The surface that the binder covers on this target, a bacterial DUF4286 family protein, is a stretch of β-strands bordered by loops, including the C-terminal tail. Aromatic side chains lie there among polar and charged ones.

Target sequence: MIEIEFSIYLASKKNWVHLVKNVHLPVVPRVGEFVKFNNRIVGDYFSWTVNQVTYRESGVIEVTTELLDNTNNRMYSFEEQDEFLEYYHSYLNEGWVSPHGIKANKQYQR

The binder is a 68-residue miniprotein that meets this surface through its N-terminal loop, its first helix and part of its second.

Starting sequence: NGFFSAFTRFFIAKYYVQLVKDKPSASEEELDEFLREMEAAADEVLDSDDPAYIAAELKKVLNKFLAR

Structure prediction before any mutation:
Amino acid sequence: MIEIEFSIYLASKKNWVHLVKNVHLPVVPRVGEFVKFNNRIVGDYFSWTVNQVTYRESGVIEVTTELLDNTNNRMYSFEEQDEFLEYYHSYLNEGWVSPHGIKANKQYQR
Amino acid sequence: NGFFSAFTRFFIAKYYVQLVKDKPSASEEELDEFLREMEAAADEVLDSDDPAYIAAELKKVLNKFLAR
């Protein structure tokens, strides 16, 4: 089994957040492949697409993922802030960590 | 101001995380400055619909901060 450091990104109009989890898989996912993550609160609804694989000299294997929407955008954006927060907390409950906290989209501040 | 596309917002987030990983000495003030400059660069390419061009222009900001 290989330890993979997965990154996901969640966004709303007001915010974005980076989430990280170490997961063990039999192989390293390749760019363009889908990964599913368990989530008992909101369900296993999303399929995350591998965007980039980085092999660090430290031995860390970083896998960056993204959601593709119907318009081929690379970051799904929640319409409602409450839904964004529900998903954020649901991933935290599954062992994901938020190393940088929730960041503001400066365009939406006032 | 116009709204950044989802593609542009993804690259801002991705390059922020890459800066933190590649320059662990960066202070919170430098990271805030980086985000401000990323958003300024994103404004300059706001009208573009070319994802590769947007990513390349935003990457110039990342490379500038990595070189400091």
């Amino acid at each position: 089994m290989i330890e993979i450091e997965f990154s996901i990104y969640l966004a709303s109009k007001k915010n974005w957040v980076h989430l990280v989890k170490n997961v063990h898989l039999p192989v390293v996912p390749r760019v363009g492949e889908f990964v599913k993550f368990n989530n008992r609160i909101v369900g296993d609804y999303f399929s995350w697409t591998v965007n980039q694989v980085t092999y660090r000299e430290s031995g860390v294997i970083e896998v960056t993922t993204e959601l593709l929407d119907n318009t081929n955008n690379r970051m799904y954006s929640f319409e409602e802030q409450d839904e964004f927060l529900e998903y954020y907390h649901s991933y935290l409950n599954e062992g994901w960590v938020s190393p940088h906290g929730i960041k503001a989209n400066k365009q939406y501040q006032r | 101001n116009g709204f950044f596309s989802a593609f542009t917002r993804f690259f801002i987030a991705k390059y922020y995380v890459q800066l933190v990983k590649d320059k662990p000495s960066a202070s919170e003030e430098e990271l805030d400055e980086f985000l401000r400059e990323m958003e300024a660069a994103a404004d300059e390419v706001l009208d573009s619909d070319d994802p590769a061009y947007i990513a390349a222009e935003l990457k110039k900001v990342l490379n500038k901060f990595l070189a400091r």

Structures are computed rather than measured, as is every verdict on whether a substitution strengthens, weakens or preserves binding. Each design alters the template, meaning the best binder so far, which is initially the starting sequence.

Gly2 to Gln, together with Phe10 to Gln, gives a poorer predicted binder. In the template, the loop residue Gly2 makes a backbone hydrogen bond to target Gln107, while Phe10 in helix 1 rests against target Tyr9, Asn51, Glu66, Arg74 and Met75. The variant cannot be placed reliably. Losing the broad aromatic contact is a plausible cause, but the substitutions are not separated.

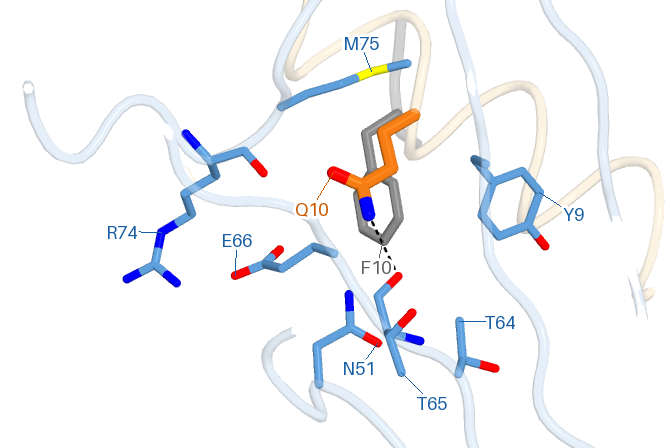
Phe10 to Gln, with the old side chain gray, the new one orange, and target residues, including Tyr9, Glu66 and Met75, blue. Only one of the repeated predictions is pictured each time, with dashes for its possible hydrogen bonds; the discussion ignores those that don't recur across predictions.

With Val17 to Arg, predicted binding is reduced. This helix 1 valine sits against target Tyr9 and His18, and the arginine design has no dependable pose. A long, charged side chain probably suits those rings less than a compact, nonpolar one.

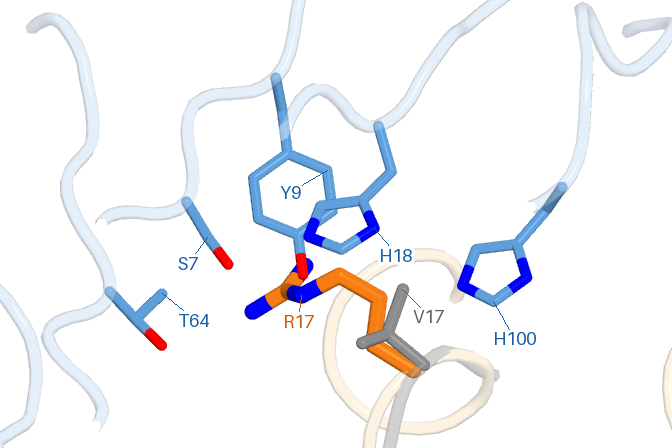
Val17 to Arg, overlaid on the template's pose near target Tyr9 and His18.

Changing Lys14 to Trp in helix 1 reduces predicted binding. The lysine hydrogen-bonds to target Asn51 and Gln52. The variant's position is uncertain, but a rigid indole seems unlikely to reach these amides as a flexible amine does.

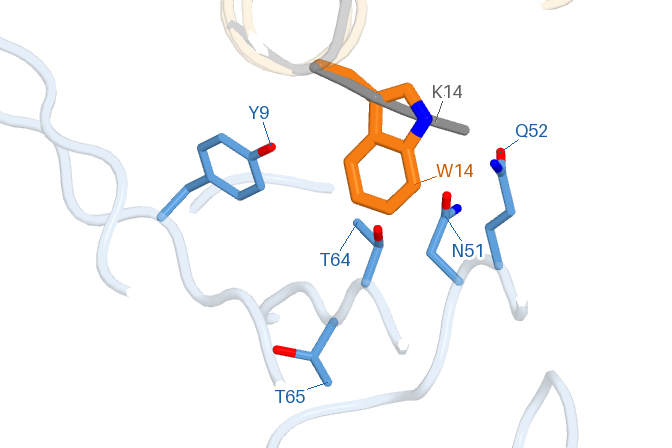
Lys14 to Trp, overlaid on the template's pose near target Asn51 and Gln52.

The design combining Phe10 to Val and Val17 to Leu is a poorer predicted binder. Both original residues touch target Tyr9, and no clear binding mode emerges without them. Since both replacements are nonpolar, size and shape appear to matter at one or both positions.

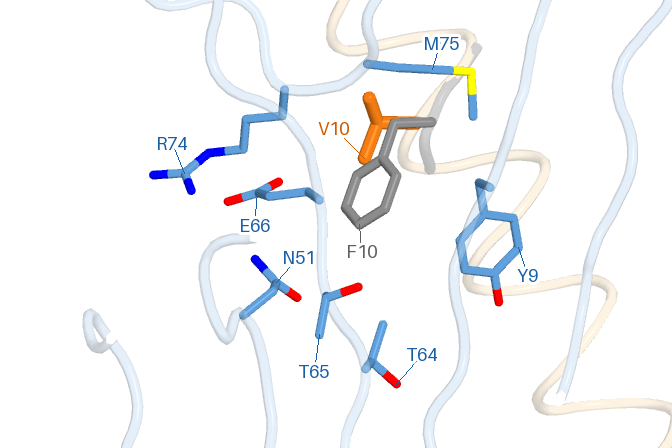
Phe10 to Val, overlaid on the template's pose near target Tyr9, Glu66 and Met75.

Arg9 to Ile gives a far better predicted binder. From helix 1, the arginine hydrogen-bonds to target Ser77 and the backbone of target Ser12. Isoleucine instead lies against target Trp16, and binder Phe7 gains contact with target Met75. Covering an indole with hydrocarbon is probably worth more than polar bonds for which water competes. This design becomes the template.

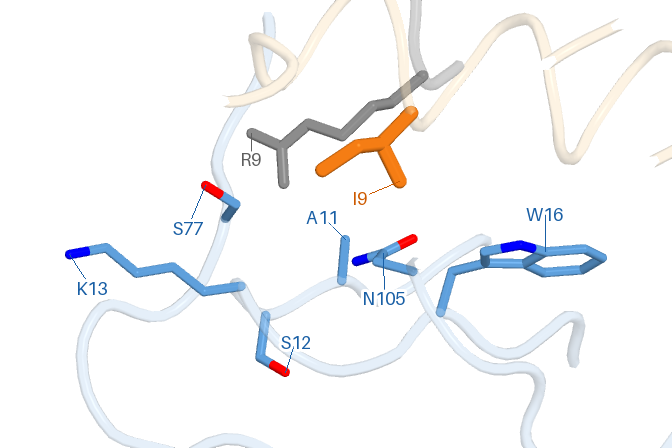
Arg9 to Ile, with target Ser12, Trp16 and Ser77.

When Phe7 to Thr accompanies Arg36 to Asp, predicted binding is improved. Threonine keeps the contact with target Met75. In helix 2, Arg36 has no steady partner on the target, whereas Asp36 forms a salt bridge with target Lys106. Binder Ala6 also gains contact with target Tyr76, and binder Glu39 bonds to the backbone of target Gln107. Charge pairing is an attractive explanation, though neither substitution is tested alone. Both are carried forward.

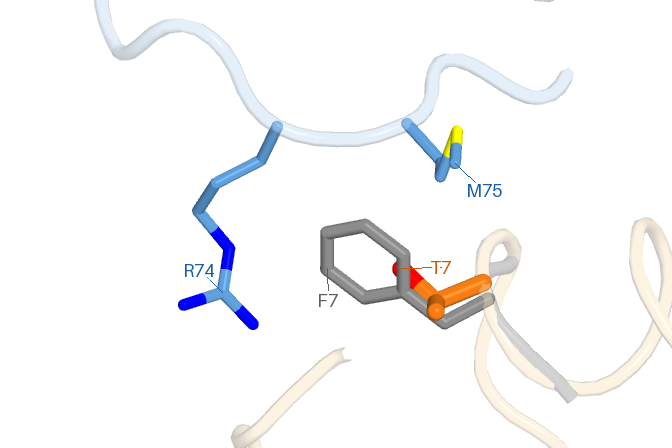
Phe7 to Thr, beside target Arg74 and Met75.

Ala6 to Ile with Tyr16 to Asn, both in helix 1, makes a far poorer predicted binder. Ala6 nestles against target Met75, Tyr76 and Ser77. Binder Tyr16 contacts target Trp16, His100 and Lys103, and hydrogen-bonds to that lysine. The variant has no trustworthy placement, so crowding at position 6 and loss of the ring at 16 both remain possible causes.

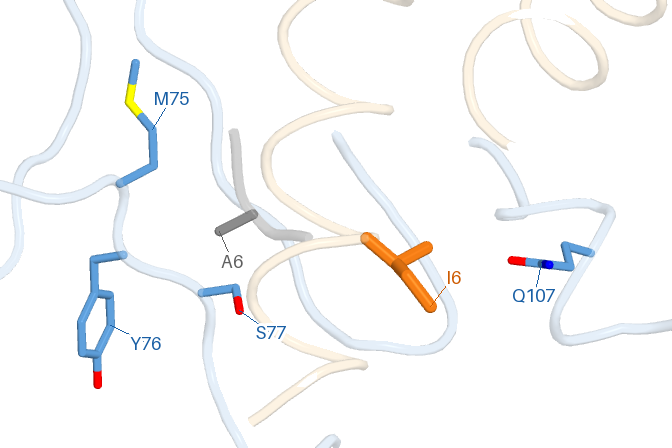
Ala6 to Ile, overlaid on the template's pose near target Met75, Tyr76 and Ser77.

Ile9 to Val plus Ile12 to Val leaves predicted binding about the same. In the template, Ile9 touches target Ala11, Trp16 and Asn105, and valine retains the latter two. Position 12, a helical turn away, only grazes target Trp16 in either form. Some contacts elsewhere disappear, but a smaller branched side chain apparently covers the indole adequately. The template keeps both isoleucines.

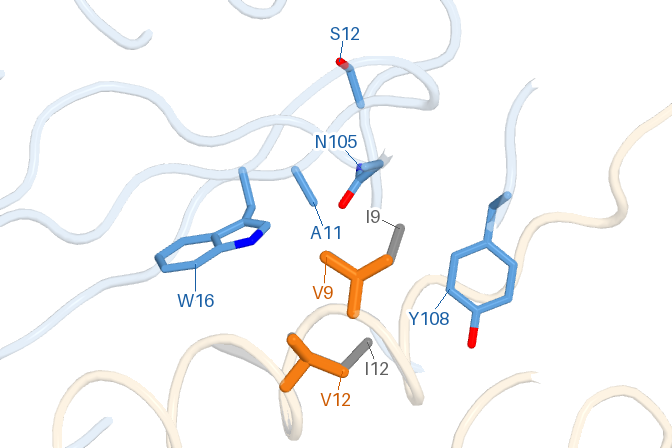
Ile9 to Val and Ile12 to Val, with target Ala11, Trp16 and Asn105.

With Gln18 to Thr and Asp22 to Ser, predicted binding is greatly reduced. Toward the end of helix 1, Gln18 merely brushes target Gln52, while Asp22 pairs with the positive charge of target Arg56. The model cannot settle on a pose for the variant. Loss of the salt bridge may be responsible, although threonine, which favors helices less than glutamine does, could contribute.

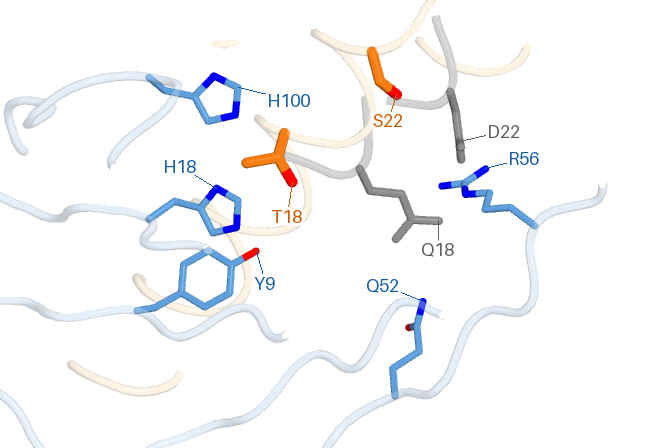
Gln18 to Thr and Asp22 to Ser, overlaid on the template's pose near target Gln52 and Arg56.

Changing Asp32 to Met makes little difference to predicted binding. This helix 2 aspartate scarcely reaches target Lys106, and methionine finds no lasting target contact, suggesting a peripheral position. Contacts elsewhere are both gained and lost, and the substitution is not kept.

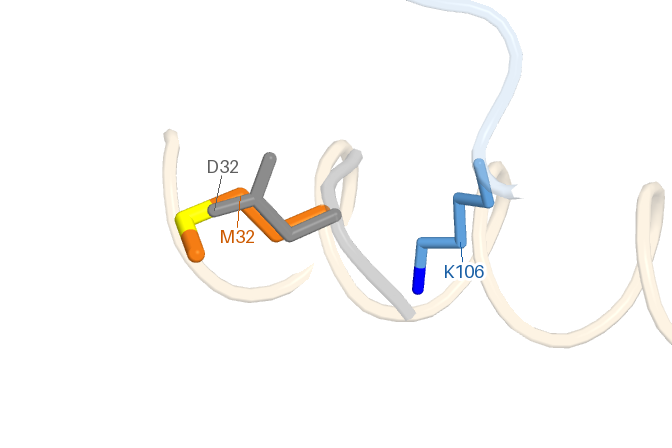
Asp32 to Met, near target Lys106.

Ile9 to Ser combined with Asp22 to Trp yields a much poorer predicted binder. Serine gives up the packing against target Ala11, Trp16 and Asn105 and only skims target Met75. Tryptophan loses the salt bridge to target Arg56 without finding a stable replacement. Either loss, hydrophobic or ionic, could explain the result.

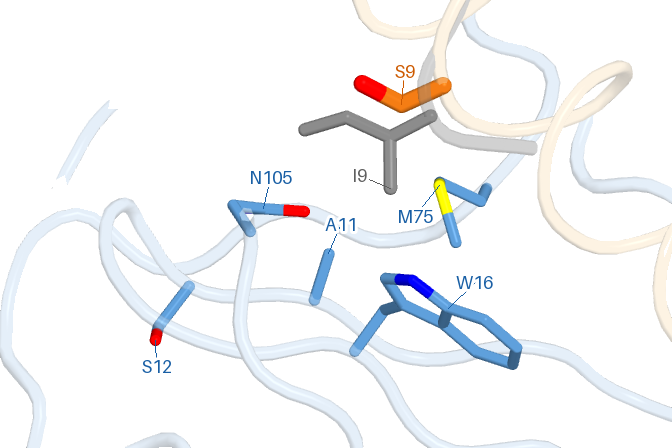
Ile9 to Ser, with target Ala11, Trp16, Met75 and Asn105.

After Phe3 to Leu, predicted binding is essentially unchanged. In the N-terminal loop, leucine preserves the contact with target Tyr108 and adds one with target Lys13, so an aromatic ring seems unnecessary here. The template retains Phe3.

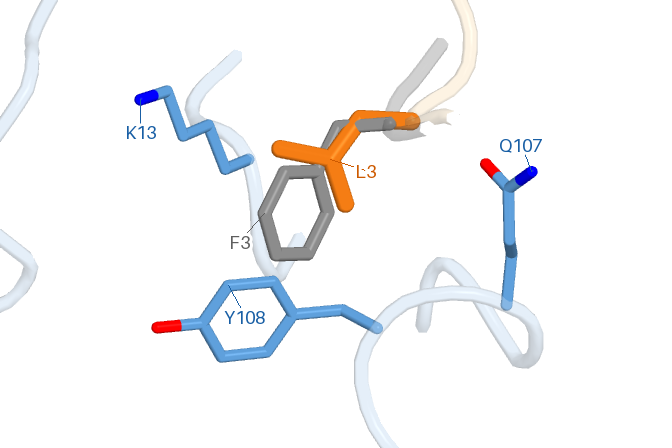
Phe3 to Leu, with target Lys13, Gln107 and Tyr108.

Pairing Phe10 to Lys with Glu39 to Leu sharply reduces predicted binding. Lysine exchanges the ring's contacts with target Tyr9, Asn51, Glu66 and Met75 for a salt bridge to Glu66. In helix 2, leucine loses the glutamate's hydrogen bonds to the backbone of target Lys106 and Gln107 and touches target Asn105 instead. The binder also shifts. An ion pair may be a poor substitute for broad packing, though position 39 could share the blame.

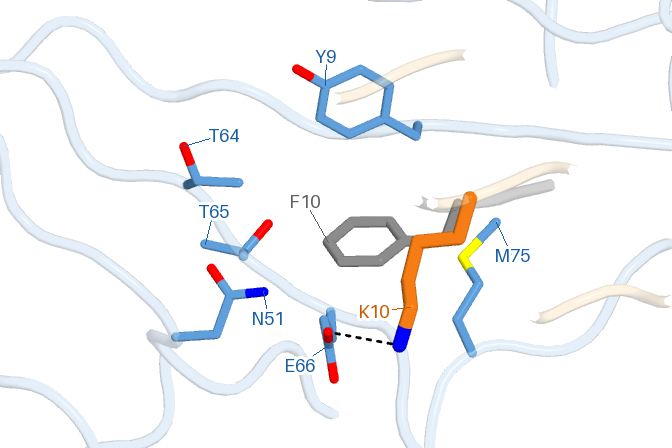
Phe10 to Lys, with target Tyr9, Asn51, Glu66 and Met75.

The design with Thr7 to Arg and Ile9 to Met is a poorer predicted binder. Position 7 moves from target Met75 to Asn72, while methionine holds target Trp16 and Asn105 but not Ala11. Valine at position 9 also misses Ala11 without a clear penalty, so the cause more likely lies in the arginine or in methionine's flexibility.

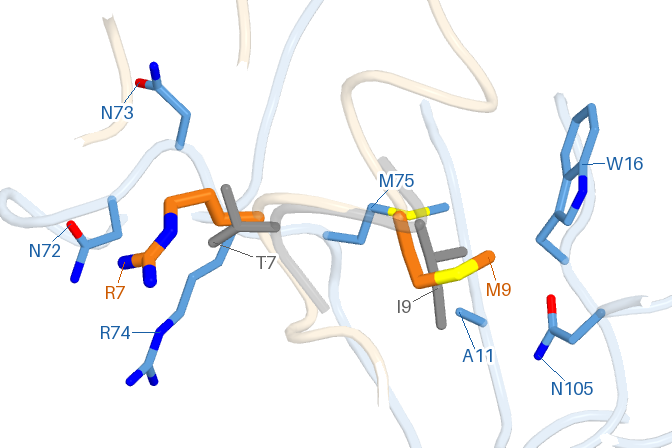
Thr7 to Arg and Ile9 to Met, with target Trp16, Asn72, Met75 and Asn105.

With Ala13 to Ile alone, predicted binding is greatly reduced. The alanine's methyl group, midway along helix 1, fits against target Tyr9 and Trp16. No convincing complex is modelled with isoleucine, probably because the helix approaches these rings too closely to admit a bulky, branched side chain.

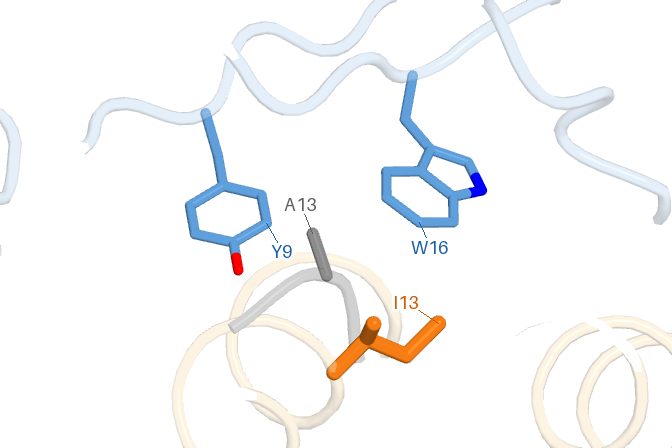
Ala13 to Ile, beside target Tyr9 and Trp16.

Lys14 to Glu together with Asp36 to Phe produces a far poorer predicted binder. Lys14 hydrogen-bonds to target Asn51 and Gln52 and lies along target Thr64, while Asp36 pairs with target Lys106. The variant's placement is unresolved. Reversing one charge and removing the other plausibly disturbs polar contacts on both helices.

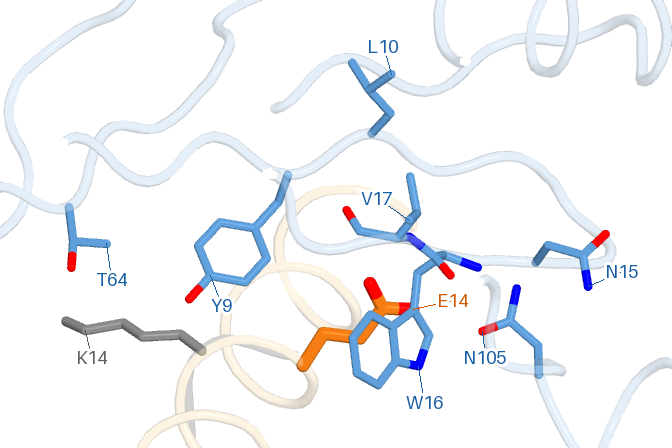
Lys14 to Glu, overlaid on the template's pose, with target Tyr9, Trp16 and Thr64.

Val17 to Arg, now made in the current template, reduces predicted binding. This time a pose is available: arginine keeps contact with target His18, forms a salt bridge with target Glu5 and hydrogen-bonds to target His100, but loses the valine's contact with target Tyr9. The added polar bonds apparently fail to repay the lost nonpolar fit.

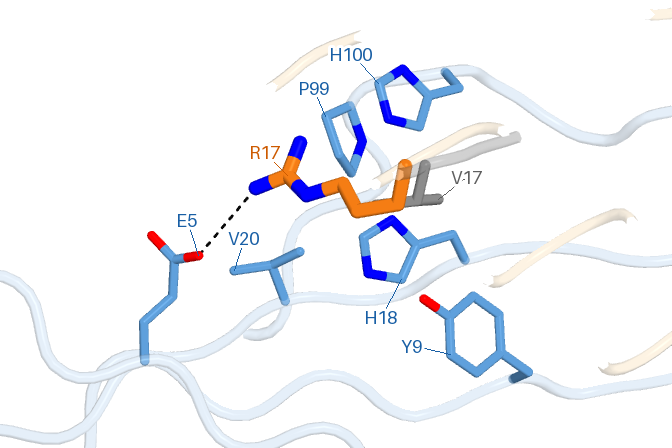
Val17 to Arg, with target Glu5, Tyr9, His18 and His100.

Glu39 to Ala with Asp43 to Leu, both in helix 2, gives a better predicted binder. Alanine still touches target Lys106 but gives up the hydrogen bonds to the target backbone. Whereas Asp43 hardly meets target Gln107, leucine rests against target Tyr108. The binder's N-terminal loop also rearranges: Phe3 and Phe4 change partners, Asn1 hydrogen-bonds to target Gln107 and Gln109, and Gly2 bonds backbone to backbone with target Tyr108. A less acidic, more nonpolar face may suit the tail, though neither substitution can be credited alone. Both are kept.

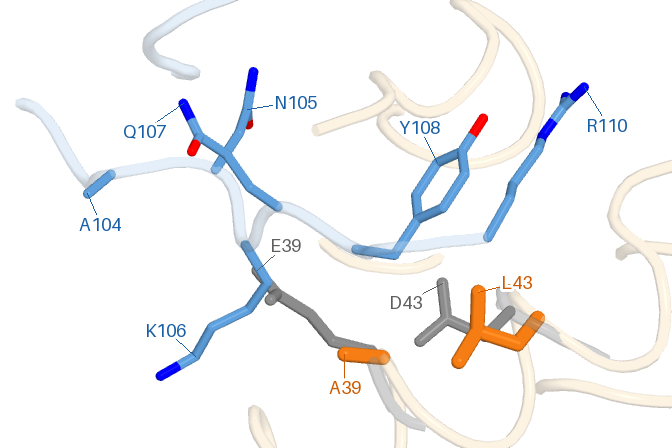
Glu39 to Ala and Asp43 to Leu, with target Lys106, Gln107 and Tyr108.

This design is the best of the series and a far better predicted binder than the start, with a confidently modelled interface. It carries Phe7 to Thr, Arg9 to Ile, Arg36 to Asp, Glu39 to Ala and Asp43 to Leu.

Final sequence: NGFFSATTIFFIAKYYVQLVKDKPSASEEELDEFLDEMAAAALEVLDSDDPAYIAAELKKVLNKFLAR

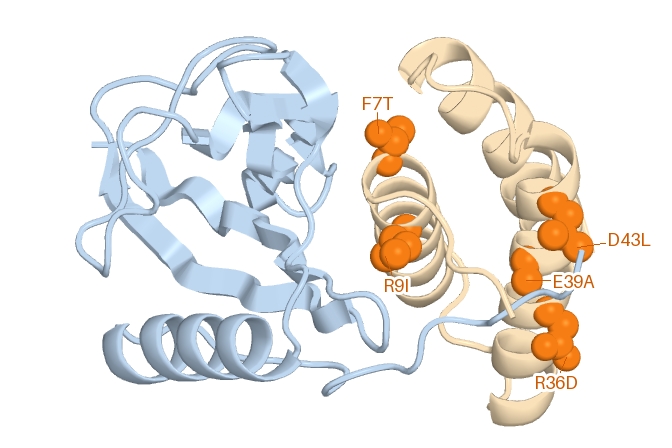
The whole final complex, with the target pale blue, the binder pale orange and side chains that differ from the start as orange spheres.

Against this target, the predictions favor a closely fitted nonpolar center on helix 1. Binder position 9 does best with a branched hydrocarbon, isoleucine or valine, against target Trp16. Around target Tyr9, the preferred binder residues are a broad phenylalanine at 10, a tiny alanine at 13 and a compact valine at 17. Binder Ala6 and Tyr16 are worth retaining, although they are only tested together.

Around this center, the predictions favor complementary polar groups: binder Lys14 for target Asn51 and Gln52, binder Asp22 for target Arg56, and binder Asp36 for target Lys106. Binder Lys21 pairs with target Glu5 and Glu62 but is never varied. Along the target's tail, alanine at binder position 39 and leucine at 43 are favored jointly, while positions 3, 12 and 32 tolerate the substitutions tried. The changes expected to weaken binding, and so to be avoided, are added bulk at 13 or 14, polar or charged side chains at 9, 10 or 17, and, on the evidence of paired substitutions, removal of the acidic residues at 22 and 36.